The target is a TfoX/Sxy family transcriptional regulator of competence genes from Knoellia remsis, possibly a single domain of it.

Target sequence: MPGVPVRGTMARMAYDEVLAQRVREIVGGDPDVTERKMFGGLGFMFGGSMGVAAASRGALMVRVDPEESEALTARAGVERMEMKGRSMAGWLLVDQSVLEGDAALEEWVERGADFARSLPPKE

Starting nanobody, numbered straight along the chain rather than by an antibody scheme: QVQLVESGGGLVQPGGRLRLSCAASGFTTDNILFQWYRQSPGTERELVAAIWAAIGMTDYGDSVKGRFTISRDNAKTTVYLEMNSLKPEDTATYYCSADDGYGGYWGRGTQVTVSS

Predicted structure:
């Protein structure tokens, strides 16, 4: 019998389904929005480019202009997304405490969506 | 400017294997998400595999897990998709894609046809 998959291929972190549903309610009327699971998160694609992703523990990954990252990370609860100690240019992680109000979530979702839509069309 | 150029597509019999290459140049950072997508006529593009170049973390679409492997060479100039146990349903145009935080980029694609 084949062996059990190696644990090092990672149990994917479960994204926060409640947050994902809140994002859907903000963007669900937009026909160019699609969803894509990747690396344990649920990404929301705007015109084919990821703008935000629901992560674990109610956190939201938000795509921003890399030139704006320093100013945005000055806000409490907002930090650069890092993986294994490397900063991911243009990606922020917004803590759940920032997103408790619907207005705040809408602001961050719109920021990510606007940036994703500003990218050159794929193809 | 960023350029992505795919190669290695072709006609292959079911059960066969192919290796696709994506020559990647023009990036100013090493924090890049490389992806392979595929698309058959009349369908949406489907994520096949992804790799974060700086850390080597990979992920795969459910339909290809265990059969396909994404990798990157030591010089970090070429991303590969090794495709084993190919099936007719793998027939598609395969696209290399990259996201470096400043933009999203696509190659022009390479055709893979799996047919008896």
């Amino acid at each position: 019998m084949p062996g059990v998959p190696v644990r090092g291929t990672m149990a994917r972190m479960a994204y926060d389904e409640v947050l994902a549903q809140r994002v859907r309610e903000i963007v669900g009327g937009d026909p160019d929005v699609t969803e894509r699971k990747m690396f344990g998160g649920l990404g929301f694609m705007f015109g084919g480019s990821m703008g935000v992703a629901a992560a674990s523990r109610g956190a939201l990954m938000v795509r921003v202009d890399p030139e704006e990252s320093e100013a945005l990370t000055a806000r409490a609860g907002v930090e650069r997304m890092e993986m294994k100690g490397r900063s991911m240019a243009g990606w922020l992680l917004v803590d759940q405490s920032v997103l408790e109000g619907d207005a705040a979530l809408e602001e961050w979702v719109e920021r990510g969506a606007d940036f994703a839509r500003s990218l050159p069309p794929k193809e | 400017q960023v350029q992505l150029v795919e190669s290695g597509g072709g006609l292959v019999q079911p059960g066969g294997r192919l290796r696709l290459s994506c020559a990647a140049s023009g990036f100013t950072t090493d924090n890049i998400l490389f992806q392979w997508y595929r698309q058959s006529p009349g369908t949406e593009r489907e994520l096949v595999a992804a790799i974060w170049a700086a850390i080597g973390m990979t992920d795969y679409g459910d339909s290809v897990k265990g059969r396909f492997t994404i990798s990157r060479d030591n010089a970090k100039t070429t991303v590969y998709l090794e495709m084993n146990s190919l099936k007719p349903e793998d027939t598609a145009t395969y696209y290399c894609s990259a996201d470096d935080g400043y933009g999203g980029y696509w190659g022009r694609g390479t055709q893979v046809t799996v047919s008896s």

Every structure and binding outcome here is computed, and none has been checked by experiment.

The binder bearing D99S/D100E is predicted to underperform the starting design. Both swaps sit in the binder's CDR3 loop, where D99 forms a salt bridge with the target's R63 and D100 only grazes the target's A89. Serine gives up that charge pairing, a plausible cost, but the mutant has no reliable pose and either swap could be responsible.

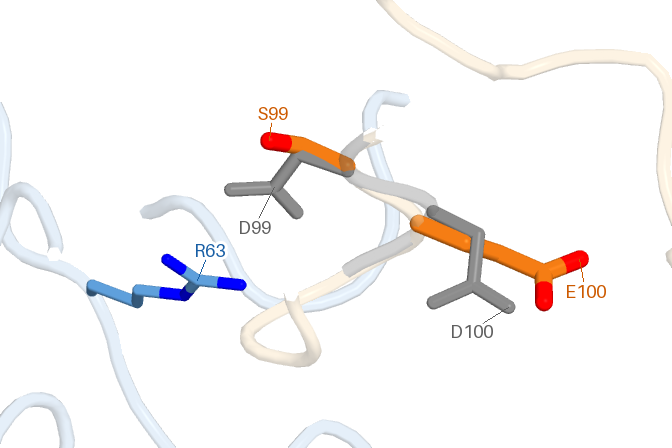
D99S/D100E laid onto the earlier pose near the target's R63, with old side chains gray, new ones orange and target residues blue. Only one of the repeated predictions is pictured each time, with dashes for its possible hydrogen bonds; some don't hold up in repeat predictions, and the text doesn't count them.

On this prediction, M57W would make binding weaker. In CDR2, the binder's M57 rests against the target's F39 and M83. Tryptophan is hydrophobic too, but it is bulky and rigid where methionine can bend to fit. That may be the trouble, although the mutant's placement is too uncertain to tell.

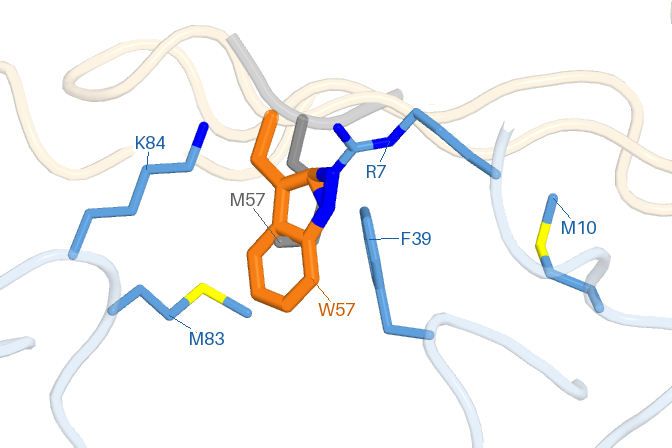
M57W with the target's R7, M10, F39, M83 and K84.

Bottom line on D30L/D100R: poorer predicted binding. The binder's D30, in CDR1, makes a salt bridge with the target's R86, which leucine cannot do. Meanwhile, arginine reverses the charge at position 100. No dependable pose emerges, and the two effects cannot be separated.

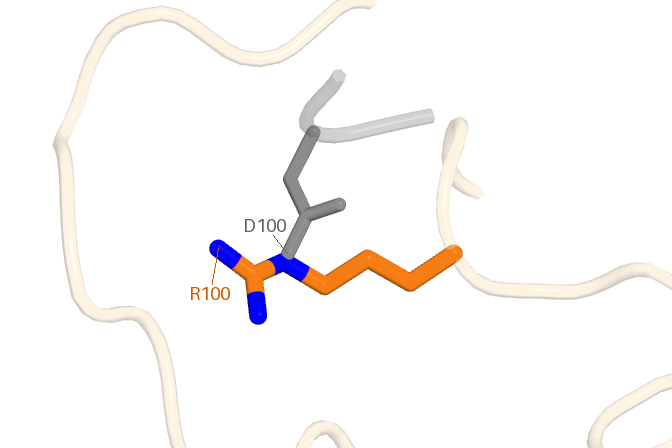
D100R laid onto the earlier pose, with no target residue near enough to be drawn.

With D99Q/G103S, the binder likely ranks below the starting design. Glutamine can hydrogen bond but lacks the charge that pairs D99 with the target's R63. Serine adds a side chain to a CDR3 glycine that just brushes the target's R63 and L119. Either could unsettle the loop, and the model cannot place the mutant with confidence.

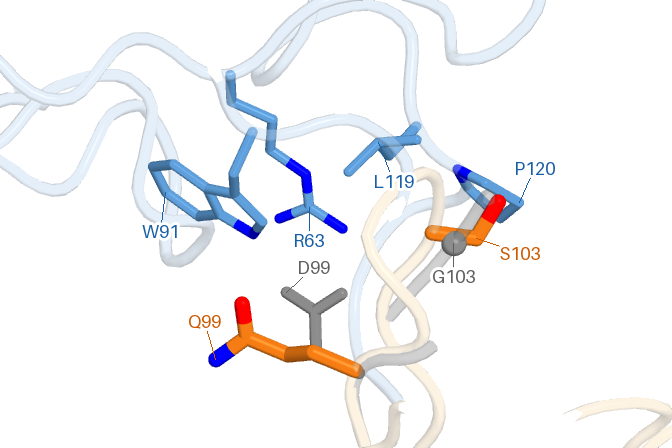
D99Q/G103S laid onto the earlier pose, with the target's R63, W91, L119 and P120.

Introduce N31D and what you get is a decline in predicted binding. The binder's N31, in CDR1, hydrogen bonds to the backbone of the target's S87 and lies against M88. Aspartate has nearly the same shape, but it is charged and its side chain cannot donate a hydrogen bond. Without a trustworthy pose, that is only a possible explanation.

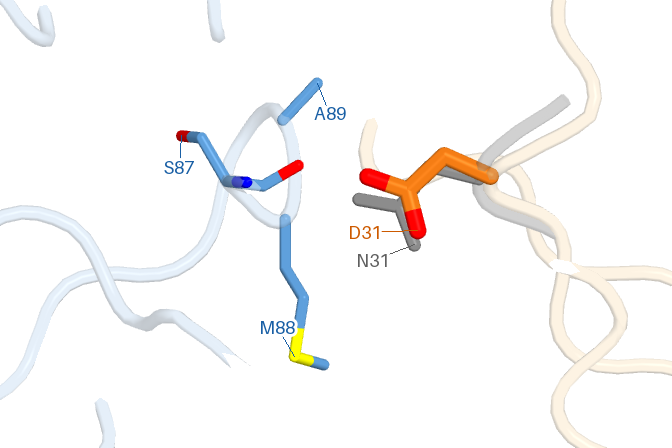
N31D laid onto the earlier pose, with the target's S87, M88 and A89.

Basically, M57Y pushes predicted binding downward. Like tryptophan, tyrosine puts a stiff ring where the binder's methionine meets the target's F39 and M83, and again no clear pose results. Together, the two mutants suggest that this spot suits a slim, flexible side chain.

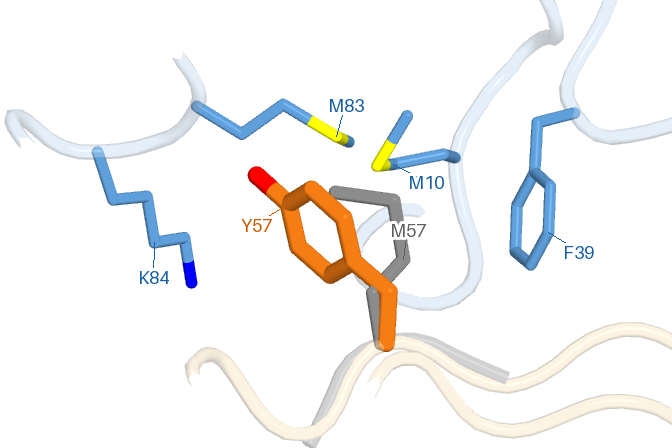
M57Y laid onto the earlier pose, with the target's M10, F39, M83 and K84.

The binder bearing D100S/Y102F falls short of the starting design in the prediction. The binder's Y102 leans on the target's P66, and phenylalanine keeps the ring while dropping the hydroxyl. Serine removes the charge from D100, which has little contact here. The pose becomes uncertain, and the old contacts do not explain why.

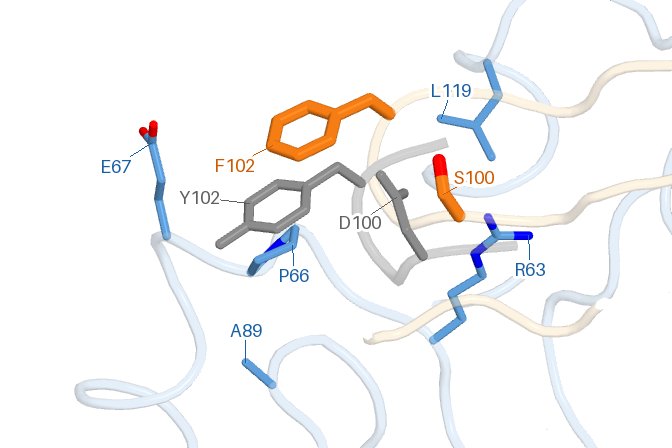
D100S/Y102F with the target's R63, P66, E67, A89 and L119.

On this prediction, G101T would make binding much stronger. The binder's G101, in CDR3, only skims the target around R63, P66 and A89. Threonine packs against P66, and its backbone hydrogen bonds to R63. A small branched side chain probably fills spare room while steadying a loop that glycine leaves flexible.

The whole pose shifts as well. The binder's N31 leaves the target's S87 and M88 to hydrogen bond with the backbone of A89. In CDR2, the backbone of A54 gains a hydrogen bond to the target's R86, and I55 moves off the target's K84 onto R86. This mutant becomes the best design so far, and G101T is carried forward.

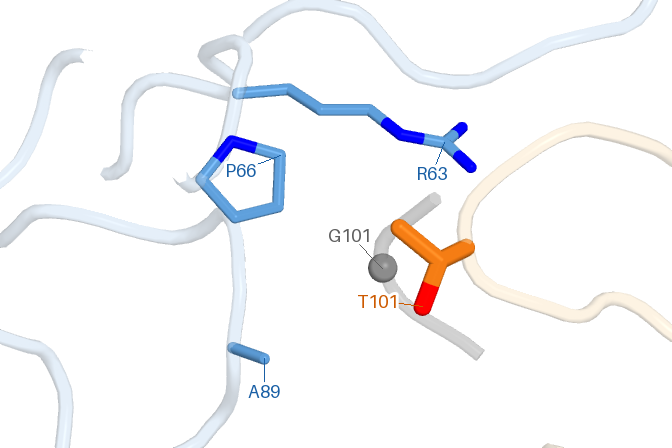
G101T with the target's R63, P66 and A89.

Bottom line on G104S: far poorer predicted binding than the best design so far. The binder's G104 hardly touches the target's K122, so lost contacts cannot explain the drop, and the mutant has no settled pose. CDR3 may need a backbone shape here that glycine adopts easily, or it may have no room for a side chain.

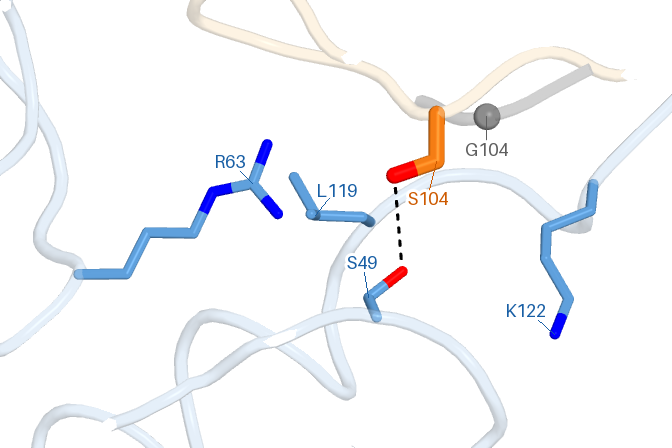
G104S with the target's S49, R63, L119 and K122.

With D100K, the binder likely ranks far below the best design so far. In the shifted pose, the backbone of the binder's D100 hydrogen bonds to the target's R63. Lysine has the same backbone, yet the mutant cannot be placed reliably. Trading a short acid for a long positive side chain may be costly near the target's positive R63 and K122.

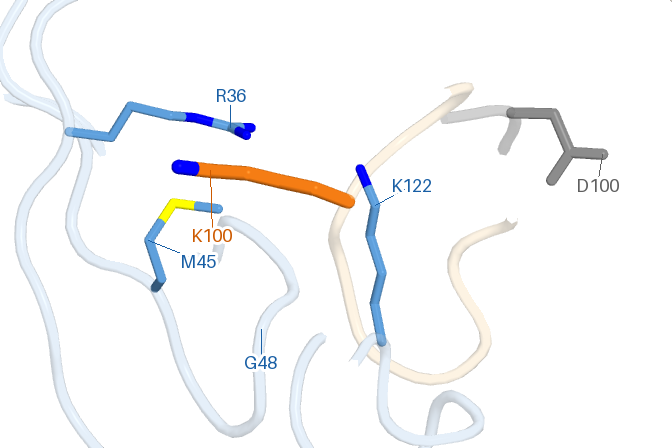
D100K laid onto the earlier pose, with the target's R36, M45, G48 and K122.

Introduce D30L/L33H and what you get is a steep decline in predicted binding. Leucine again removes the binder's salt bridge to the target's R86. Histidine puts a polar ring in CDR1, where L33 sits against the target's hydrophobic M38 and F39. Both are plausible costs, but the model offers no firm pose and neither swap is tested alone.

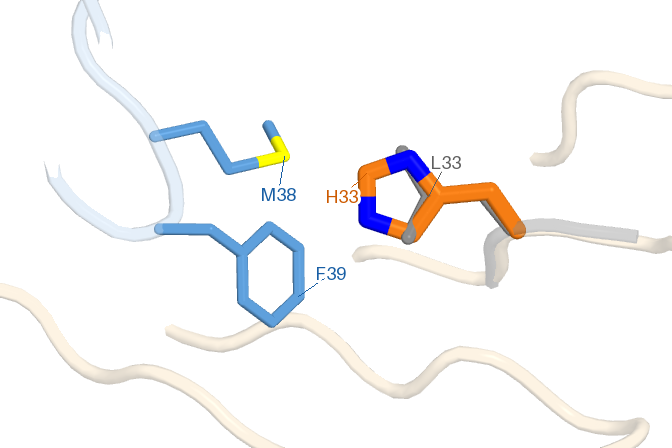
L33H laid onto the earlier pose, with the target's M38 and F39.

Basically, N31F/D99Q pushes predicted binding sharply downward. Phenylalanine cannot make the hydrogen bond from the binder's N31 to the backbone of the target's A89. The binder's D99 now lies against the target's K122 and forms a salt bridge with it, which neutral glutamine cannot keep. With the pose in doubt, the blame could fall on either swap.

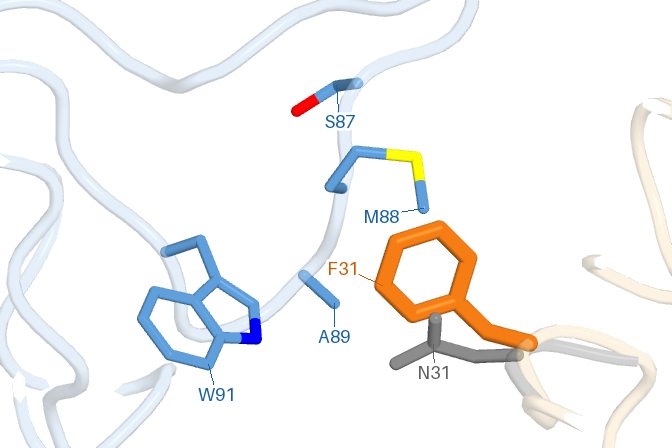
N31F laid onto the earlier pose, with the target's S87, M88, A89 and W91.

The binder bearing L33V/W52V is predicted to outperform the best design so far. Both swaps shrink hydrophobic side chains. The binder's L33 packs against the target's M38 and F39, whereas V33 only brushes them. In CDR2, W52 contacts the target's F39 and M88, and V52 keeps just F39. Nearby, the binder's I55 regains its contact with the target's K84.

The swapped residues lose contact, so their packing does not explain the gain. Less bulk may let the binder settle more comfortably around the target's F39, though neither swap can be credited alone. Both join G101T in the new best design so far.

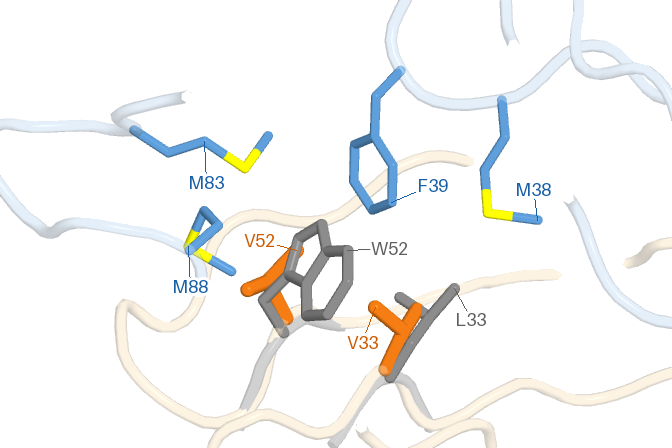
L33V/W52V with the target's M38, F39, M83 and M88.

On this prediction, D100N/Y102W would make binding much weaker. The binder's Y102 now packs against the target's P66 and F115, where tryptophan's larger ring may not fit. Asparagine removes the charge from D100, whose backbone bonds to the target's R63. No convincing pose remains to show which matters more.

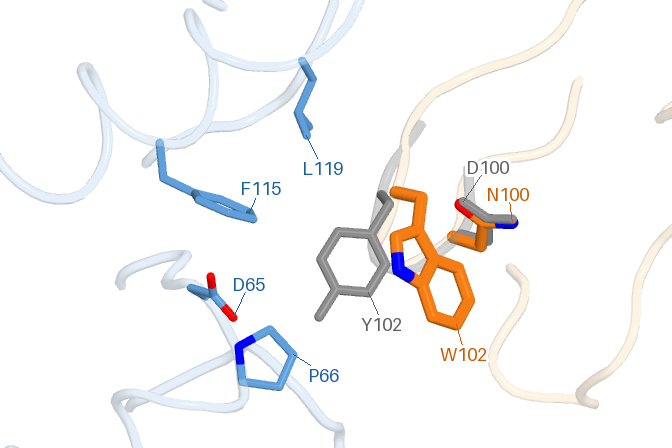
D100N/Y102W laid onto the earlier pose, with the target's D65, P66, F115 and L119.

Bottom line on D30T/G104V: much poorer predicted binding. Threonine cannot replace the binder's salt bridge to the target's R86, and valine adds a branched side chain at a glycine with only a light touch on the target's K122. The placement is unreliable. The earlier G104S result makes position 104 a suspect, but this pair does not isolate it.

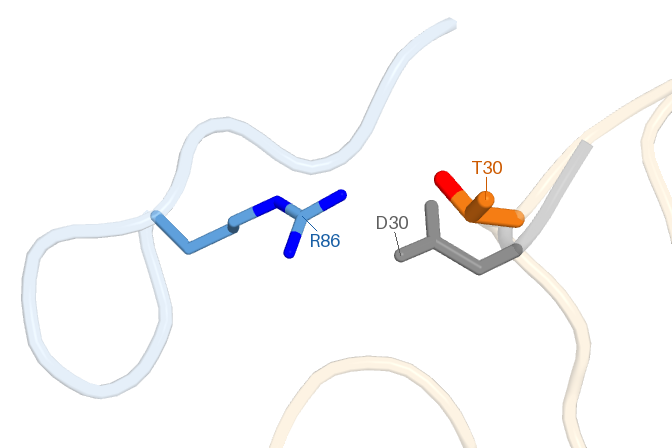
D30T laid onto the earlier pose, with the target's R86.

With D30F, the binder likely ranks below the best design so far. This mutant keeps a readable pose, in which the salt bridge to the target's R86 is gone and phenylalanine makes only glancing contact. The binder's N31 also loses its hydrogen bond to the backbone of the target's A89, while framework residue L47 picks up packing on the target's R36. The aspartate seems to help hold CDR1 against this target loop.

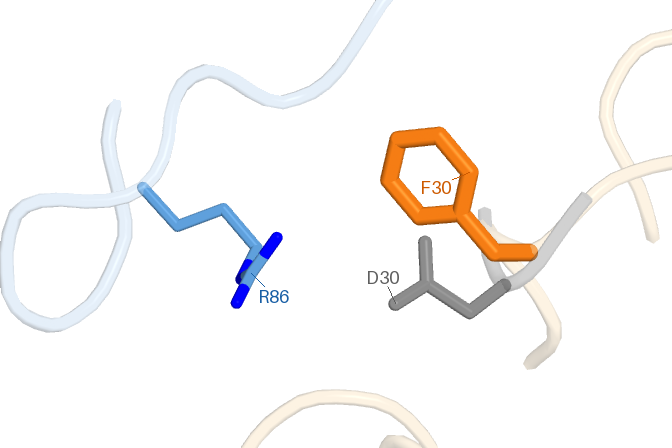
D30F with the target's R86.

Introduce T101D and what you get is a large decline in predicted binding. Aspartate still touches the target's P66, but the backbone hydrogen bond to R63 disappears. The binder's neighboring Y102 also comes away from the target's P66 and F115. Since glycine and aspartate both fare worse than threonine here, its branched, uncharged shape probably helps position this stretch of CDR3.

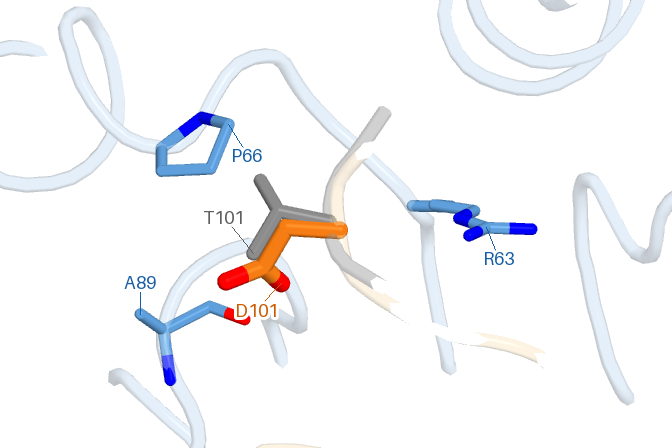
T101D with the target's R63, P66 and A89.

Basically, D99E/Y102V pushes predicted binding a long way downward. Glutamate keeps the charge that pairs the binder's D99 with the target's K122, but adds length. Valine removes the ring that covers the target's P66 and F115. The mutant lacks a credible pose, so altered reach and lost packing both remain candidates.

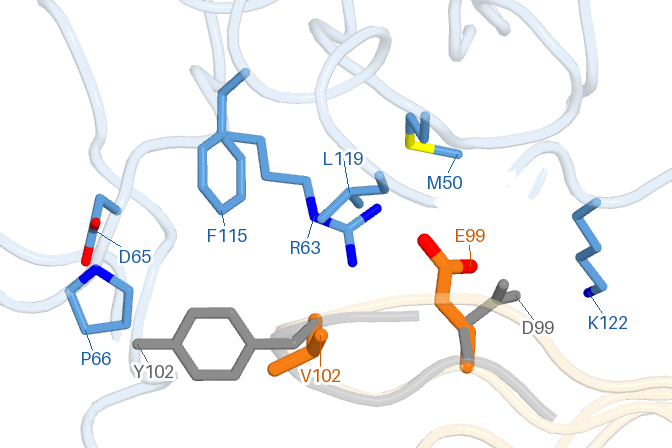
D99E/Y102V laid onto the earlier pose, with target residues including R63, P66, F115 and K122.

The binder bearing I51V/S97P is predicted to underperform the best design so far by a wide margin. The binder's I51, in CDR2, scarcely reaches the target's F39, and valine is a modest trim. At the base of CDR3, S97 hydrogen bonds to the target's K122, and proline both removes the hydroxyl and constrains the backbone. That looks the more disruptive swap, but the pose is uncertain and the two are not tested apart.

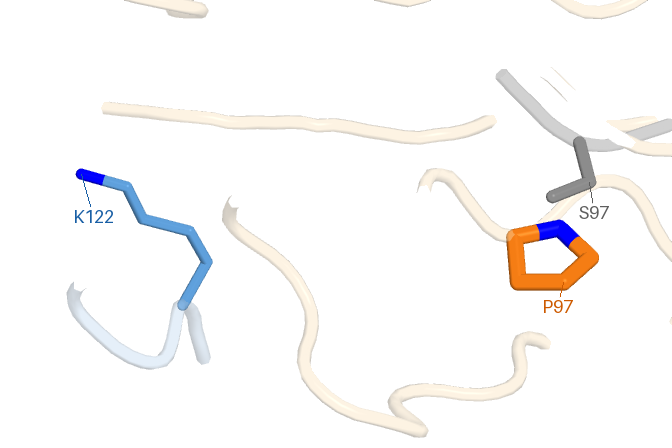
S97P with the target's K122.

The best design overall carries L33V/W52V/G101T. It is predicted to bind far better than the starting nanobody, with moderate confidence in the modelled interface.

Final sequence: QVQLVESGGGLVQPGGRLRLSCAASGFTTDNIVFQWYRQSPGTERELVAAIVAAIGMTDYGDSVKGRFTISRDNAKTTVYLEMNSLKPEDTATYYCSADDTYGGYWGRGTQVTVSS

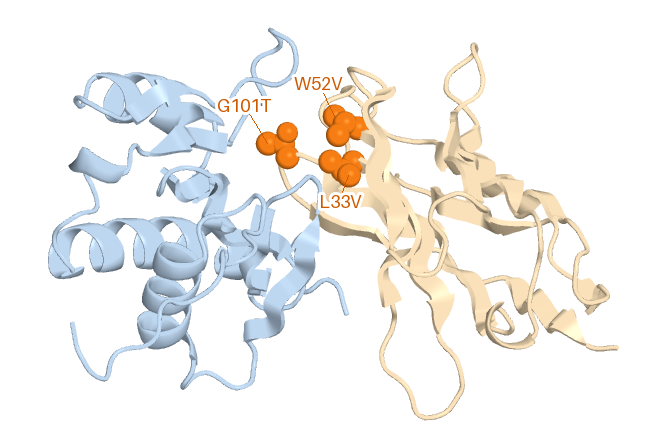
The whole final complex, with the target pale blue, the binder pale orange and side chains that differ from the start shown as orange spheres.

For this target, the predictions favor modestly sized hydrophobic side chains around its M38, F39 and M83. The binder supplies L47, A50, V52, I55 and M57, with V33 at the margin. Valines at 33 and 52 do well as a pair, while tryptophan or tyrosine at 57 does poorly. Alongside this patch, the binder's D59 hydrogen bonds to the backbone of the target's F39, and framework residue Y37 to the target's R36.

In CDR3, the clearest predicted preference is threonine at 101, which packs on the target's P66 and, like D100, bonds through its backbone to the target's R63. The binder's Y102 covers the target's P66 and F115, and its S97, D99 and W106 gather around the target's K122. In CDR1, the predictions favor aspartate at 30 to pair with the target's R86, and asparagine at 31 to bond to the backbone of the target's A89.

The predictions argue against an aspartate at binder position 31 or 101, a lysine at 100, a phenylalanine at 30 and even a serine in place of G104. Every mutant that alters D99 or Y102 also ranks lower, but always with a second swap present, so the case for keeping those two is less direct.